Q: The target is the phosphocarrier protein HPr from Hyphomicrobiales: MTSGLRIEKQEPEPLPEPSKVNCQTEVEVKHGVGLHARPSVTFTRLAKSFPCSIEIAVNGSDVWLNGKSIIKIMGARIRKGSILRIRANGILAEEAIRALKELIERNFDEEKKHGRTA

The starting design is a 64-residue minibinder: SFEDQFDDQDPDYKRLARQFEDAVDAILAAAEAGIGGLTPADVQRRLQRSYDRFKRSLLRAKAQ

Predicted complex (target, then binder):
């Protein structure tokens, strides 16, 4: 298992634009309510804290939703067991991807004590 | 999603979406200020009601 990231030498050539990083990851939603309003707000607030663009695609869909839009996230009806693909482009894109993936993997530390009576 | 079938250029969609986002901002601001002692469950419930209202309003606008 390799744990190190190799960072190639910098300084070889001037870049025409500031970091245009395009990063993508995949994460399973283990949270029991993917469409639940509060987890959606938590996700979009974190996404909004980054300057890069952030989009998600659910379960292999080719439709990419704005990850900073609470309407799009709540409307996607993301359920437990969904596989999210998260992509980011721009400044701090790698940091954004790691932060959002970690948030999802930690299940937002949200346990429902009130909710649906099933 | 149901809302994704609405034209983003539709003025009813734009107006109702703005109203919902303003409601979200107001709910979060109240929770941050400690007004009313909102618990996370209270915030969840208010956010869900606002979203449900947005959906109903959108459906009614589309039916006309």
């Amino acid at each position: 298992m390799t744990s190190g990231l190799r960072i190639e030498k910098q300084e070889p050539e001037p870049l025409p634009e500031p970091s245009k990083v395009n990063c993508q990851t995949e994460v399973e939603v283990k949270h029991g309510v993917g469409l639940h309003a509060r987890p959606s707000v938590t996700f979009t607030r974190l996404a909004k804290s980054f300057p890069c663009s952030i989009e998600i695609a659910v379960n292999g869909s080719d439709v990419w939703l704005n990850g900073k839009s609470i309407i799009k996230i709540m409307g996607a009806r993301i359920r437990k067991g969904s596989i999210l693909r998260i992509r980011a482009n721009g400044i701090l894109a790698e940091e954004a991807i790691r932060a959002l993936k970690e948030l999802i993997e930690r299940n937002f530390d949200e346990e429902k004590k009130h909710g649906r009576t099933a | 999603s149901f809302e994704d079938q609405f034209d983003d250029q539709d003025p009813d969609y734009k107006r109702l979406a703005r109203q919902f986002e303003d409601a979200v901002d107001a709910i979060l601001a109240a929770a941050e200020a400690g007004i009313g002692g909102l618990t996370p469950a209270d915030v969840q419930r208010r956010l869900q009601r606002s979203y449900d209202r947005f959906k109903r309003s959108l459906l009614r606008a589309k039916a006309q």

Where do the two meet?

A: The site is mostly helical. One stretch of the target supplies A37, R38, P39, V41 and R45, with H36 on the adjoining loop, and another supplies I70, I71, K72, M74 and G75. Every structure and every statement about binding here comes from computational prediction, with nothing measured.

Q: What does the starting binder put there?

A: From its first helix, F20 and E21 rest against target I71, L28 meets target V41, and E32 forms a salt bridge with target R45. From its second, P40, Q44 and L47 cover the target's H36 to V41 stretch, while Y51 and F54 lie against target M74 and I71, respectively. Loop residue D8 pairs with target K72.

Q: Does the mutant with F2S, L47F and Y51M show enhanced affinity over the starting design?

A: No, predicted affinity is diminished, and the start is kept. Binder F2, in a loop, has no stable target contact, but L47 touches target A37 and V41, and Y51 touches target M74. The mutant cannot be placed reliably on the target, and the loss cannot be assigned to any one replacement.

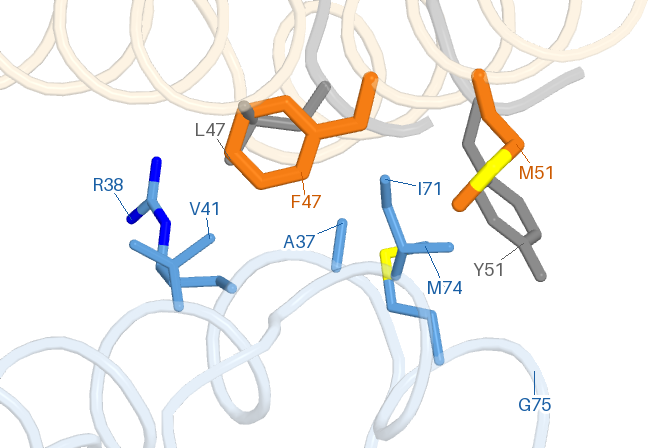
L47F and Y51M near target A37, V41 and M74, with old side chains in gray, new ones in orange and target residues in blue. Only one of the repeated predictions is pictured each time, with dashes for its possible hydrogen bonds; the text counts only contacts that most of the models share.

Q: True or false: Y51F would cost the binder some of its binding.

A: False; it gains predicted binding and becomes the best design so far. On the second helix, tyrosine contacts target M74, whereas phenylalanine also reaches target I71 and G75. Removing the hydroxyl probably suits this nonpolar patch. The gain comes even though binder Q44 loses touch with target H36.

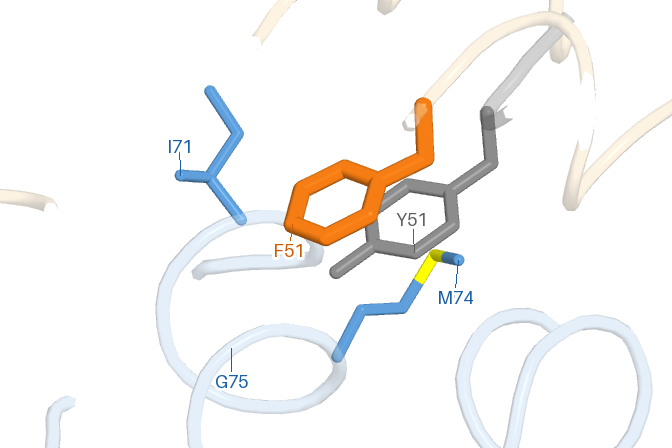
Y51F beside target I71, M74 and G75.

Q: Does L47F alone bring about stronger binding than that of the best design so far?

A: No, modelled binding weakens, so leucine stays. From the second helix it lies against target A37, R38 and V41, and phenylalanine gives up V41. The rigid ring may fit this surface less well than a branched chain, although binder Q44 regains its hydrogen bond to target H36.

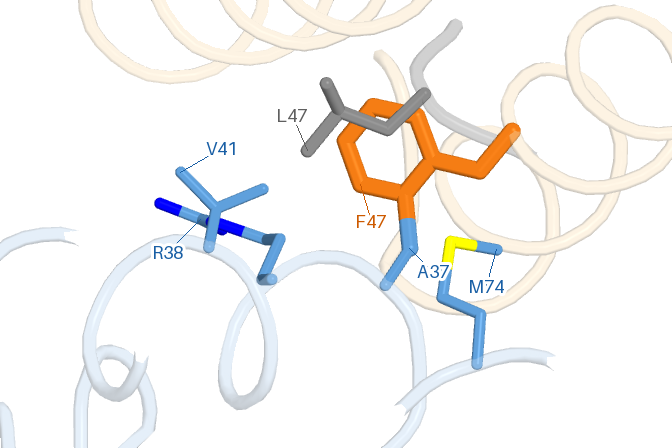
L47F with target A37, R38, V41 and M74.

Q: Does E21G reduce the binder's affinity for the target?

A: Yes, it reduces the predicted affinity and is dropped. In the best design so far, this first-helix glutamate leans on target I70, while glycine makes no lasting contact. Glycine may also loosen the helix. Changes elsewhere, including a salt bridge from binder D8 to target K72, do not make up the loss.

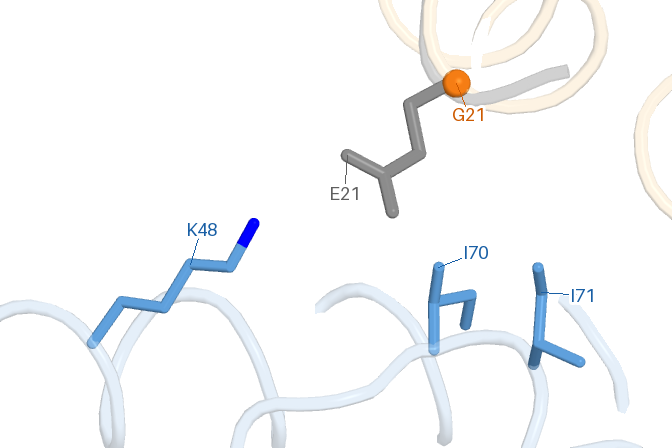
E21G near target K48, I70 and I71.

Q: For binding, is the A41L mutant an upgrade or a downgrade?

A: Neither; it is predicted to be a sideways move, and alanine stays. Binder A41, on the second helix, has no consistent partner, and leucine only grazes target T117, outside the main site. The added bulk seems to find little to cover.

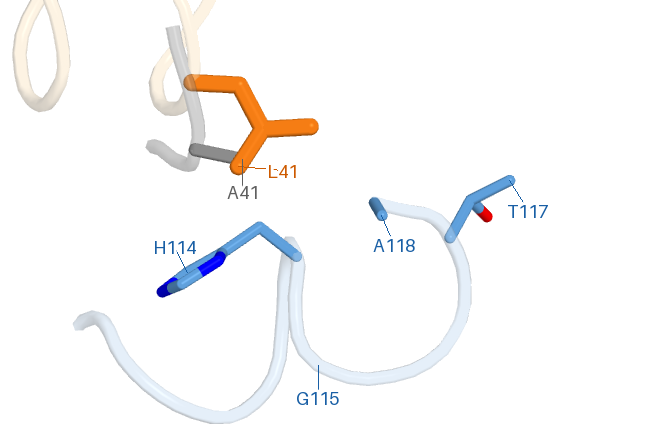
A41L near target H114, G115, T117 and A118.

Q: Does the V24Y mutant show enhanced affinity over the best design so far?

A: No, computed affinity is greatly diminished, so valine remains. Binder V24, on the first helix, sits against target V41, and with tyrosine no dependable binding arrangement emerges. A likely reason is that the space fits a small nonpolar side chain and cannot take a large ring.

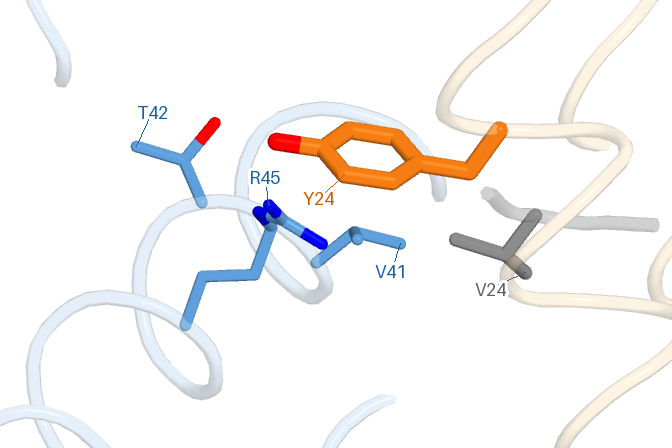
V24Y beside target V41, T42 and R45.

Q: True or false: Q44D would cost the binder some binding.

A: False; binding is predicted to improve, and Q44D is carried forward with Y51F. At this stage the second-helix glutamine simply rests on target R38. Aspartate keeps that contact, forms a salt bridge with the arginine, and hydrogen-bonds to its backbone and to target H36. A short hydrogen-bond acceptor appears well matched to this polar end of the site.

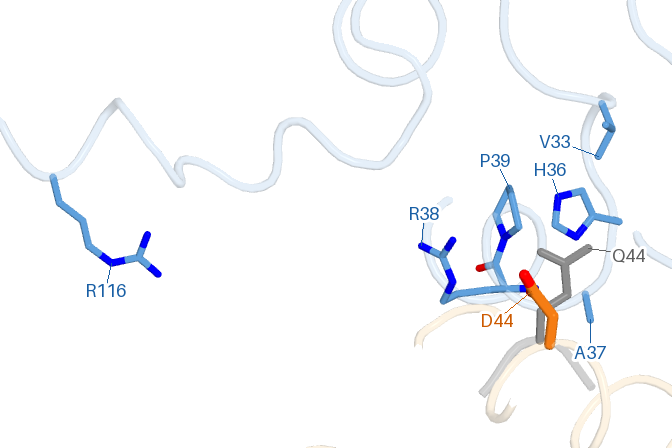
Q44D with target H36, A37, R38 and P39.

Q: Do D25H, P40D and L47D together bring about stronger binding?

A: No, predicted binding weakens sharply, and none is kept. Beforehand, D25 on the binder's first helix pairs with target R45. On the second, P40 brushes target R38, and L47 covers target A37, R38 and V41. The mutant has no trustworthy placement. Losing a salt bridge or burying a charge could each hurt, but these effects cannot be separated.

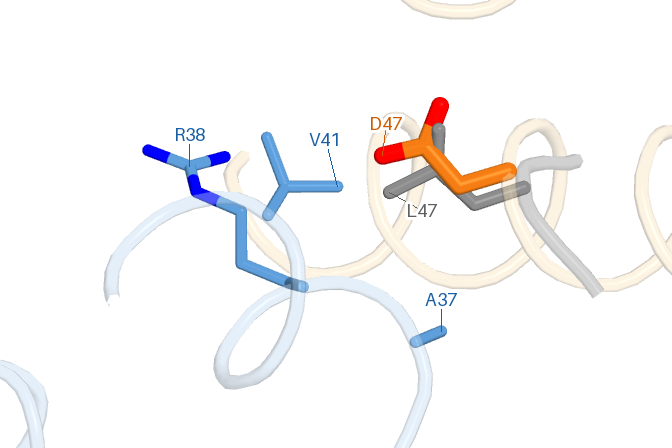
L47D beside target A37, R38 and V41.

Q: Does D10S reduce the binder's affinity?

A: No, it leaves the expected affinity about as it is, and aspartate stays. Neither side chain holds a contact with the target from this binder loop, which probably explains why the charge matters little.

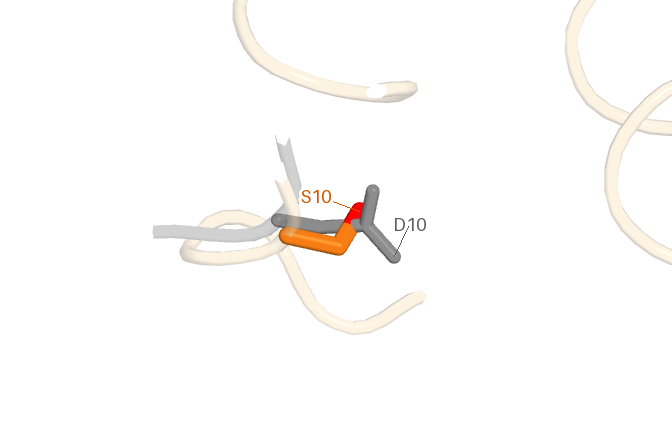
D10S, with no target residue near enough to be drawn.

Q: Is the F54M mutant an upgrade or a downgrade for binding?

A: A predicted downgrade, so phenylalanine is retained. Both side chains reach target I71 from the second helix, but with methionine, binder L47 loses its contact with target V41. The flat, rigid ring may seat the helix better than a flexible chain does.

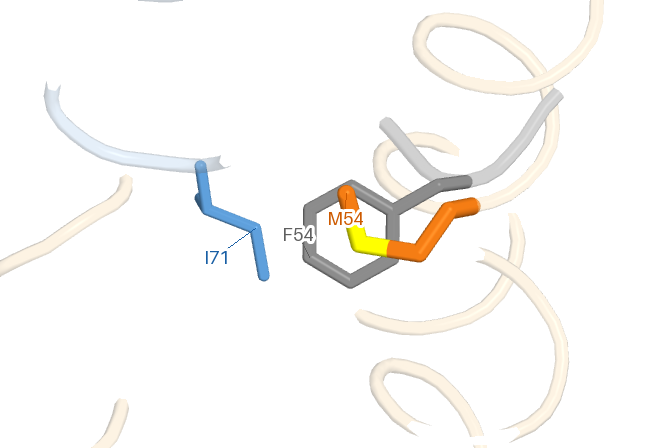
F54M next to target I71.

Q: Does the mutant with E3F, D8E and L28V show enhanced affinity over the best design so far?

A: Yes, predicted affinity is greatly enhanced, and all three are carried forward. Binder loop residues E3 and D8 only skim target K72. Afterward, F3 lies against target I71 and G75, and the longer E8 forms a salt bridge with target K72. On the first helix, V28 touches target V41 and R45 as lightly as L28 does.

The binder also shifts: its E32 takes over from D25 in pairing with target R45, and its E21 leaves target I70. Wider nonpolar coverage and better charge pairing are plausible causes, but no single replacement can take the credit.

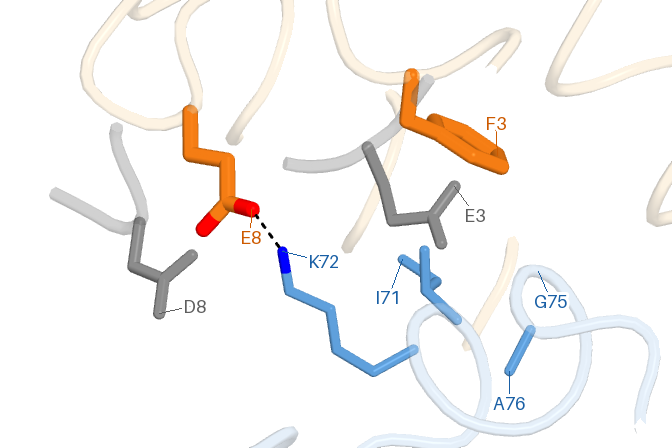
E3F and D8E with target I71, K72, G75 and A76.

Q: True or false: D44M would cost the binder some binding.

A: True, binding is lost in the prediction, and aspartate stays. Its hydrogen bonds to target H36 and the R38 backbone, and its salt bridge with R38, give way to a glancing contact between methionine and target A37. The binder moves, and its P40 backbone loses a hydrogen bond to target R38. A long nonpolar chain seems ill suited to these polar partners.

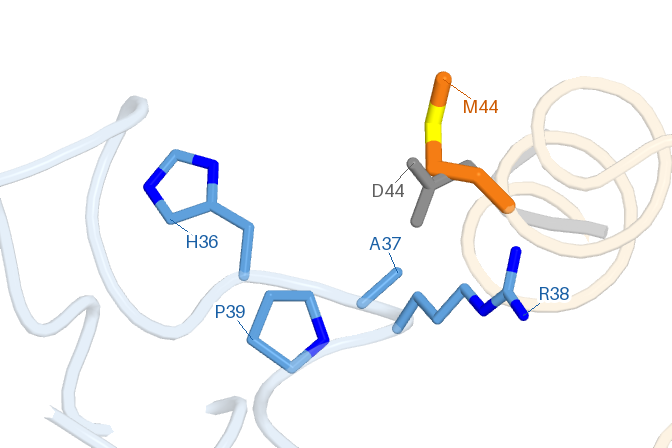
D44M near target H36, A37, R38 and P39.

Q: Does D44S bring about stronger binding than that of the best design so far?

A: No; modelled binding roughly matches it, so aspartate is kept. Serine rests against target R38 without aspartate's hydrogen bonds or salt bridge. Again the binder shifts and loses the bond from its P40 backbone to target R38. The contacts do not explain the tie. With glutamine and methionine each faring worse than aspartate, being short and polar may matter more here than being charged.

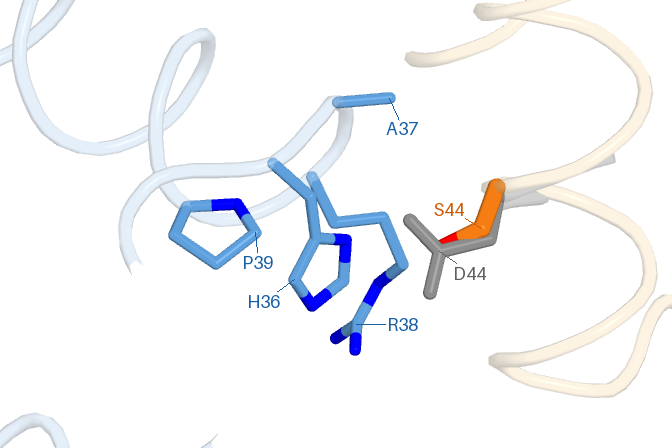
D44S near target H36, A37, R38 and P39.

Q: Does F20D reduce the binder's affinity?

A: Yes, it lowers the computed affinity and is set aside. The first-helix phenylalanine covers target I70 and I71, whereas aspartate hardly reaches I71. The binder repositions, and its D44 loses the hydrogen bond to target H36. A small charged group is presumably a poor partner for isoleucines.

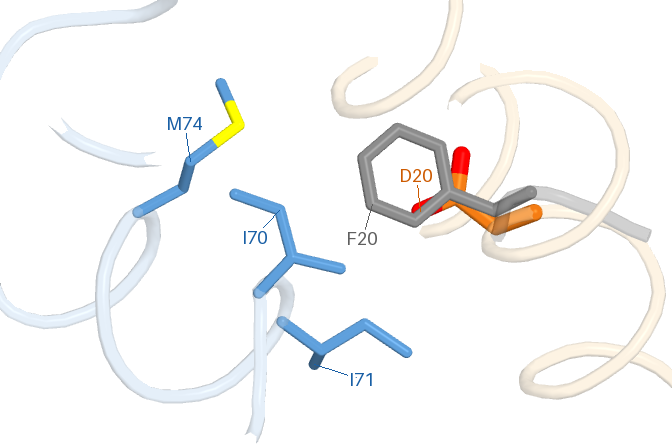
F20D beside target I70, I71 and M74.

Q: For binding, is the L47W mutant an upgrade or a downgrade?

A: A large predicted downgrade, so leucine stays. Tryptophan keeps target A37 and V41, loses R38, and extends to I70 and M74. The binder shifts, separating its F20 from target I70 and its V43 from target R38, and breaking the hydrogen bond from its D44 to that arginine's backbone. As with phenylalanine, the ring seems too bulky, and its extra reach may come at its neighbors' expense.

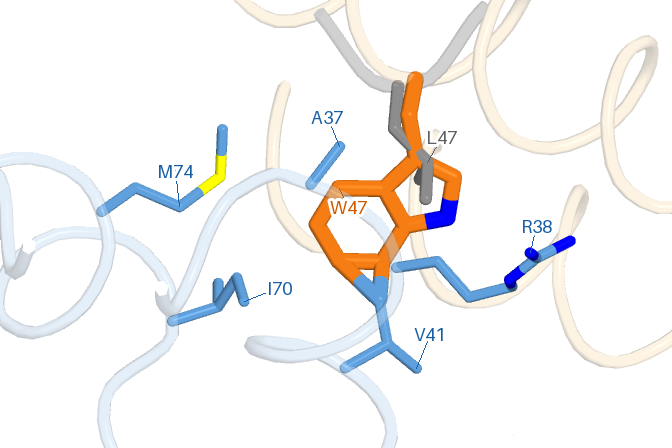
L47W with target A37, R38, V41, I70 and M74.

Q: Does the L16F mutant show enhanced affinity?

A: No, predicted affinity is comparable, and leucine is kept. Neither residue engages the target steadily from this spot on the binder's first helix, so the ring apparently has nothing to add.

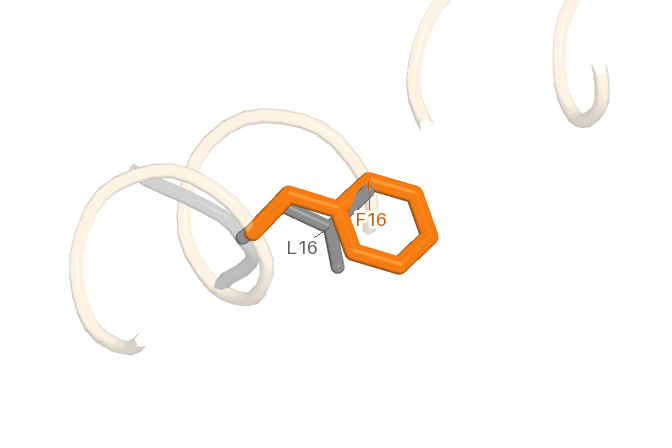
L16F, with no target residue close enough to be shown.

Q: Which design comes out best overall?

A: The one carrying E3F, D8E, L28V, Q44D and Y51F. It is predicted to bind far better than the start, and its interface is modelled with confidence.

Its sequence is: SFFDQFDEQDPDYKRLARQFEDAVDAIVAAAEAGIGGLTPADVDRRLQRSFDRFKRSLLRAKAQ

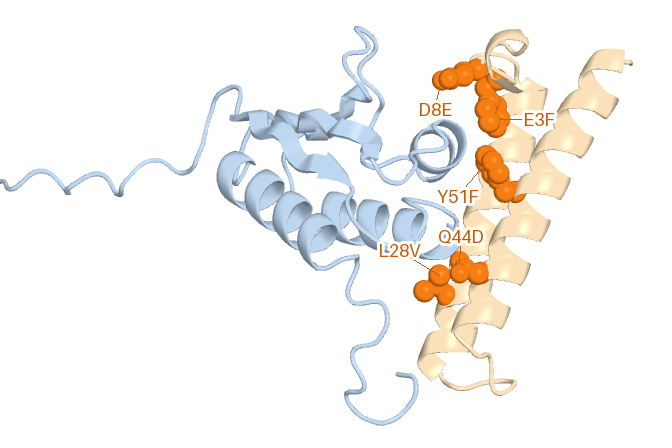
The whole final complex, with the target in pale blue, the binder in pale orange and the side chains that differ from the start as orange spheres.

Q: What does this target want from a binder?

A: The predictions favor nonpolar rings over target I70, I71, M74 and G75. That means phenylalanine at binder positions 20, 51 and 54, and perhaps at 3, where it appears only in a combined mutant. Around target A37 and V41 they favor smaller aliphatic side chains, namely binder V24 and L47.

Near target H36 and R38 they favor a short polar residue, aspartate or serine, at binder position 44, with binder P40 and V43 lying against the arginine. Binder E8 and E32 offer opposite charges to target K72 and R45, though their individual worth is not isolated.

The predictions argue against aromatic rings at binder positions 24 and 47, aspartate at 20, glycine at 21, and methionine at 44 or 54. The replacements at binder positions 10, 16 and 41, which have little or no target contact, leave predicted binding about the same.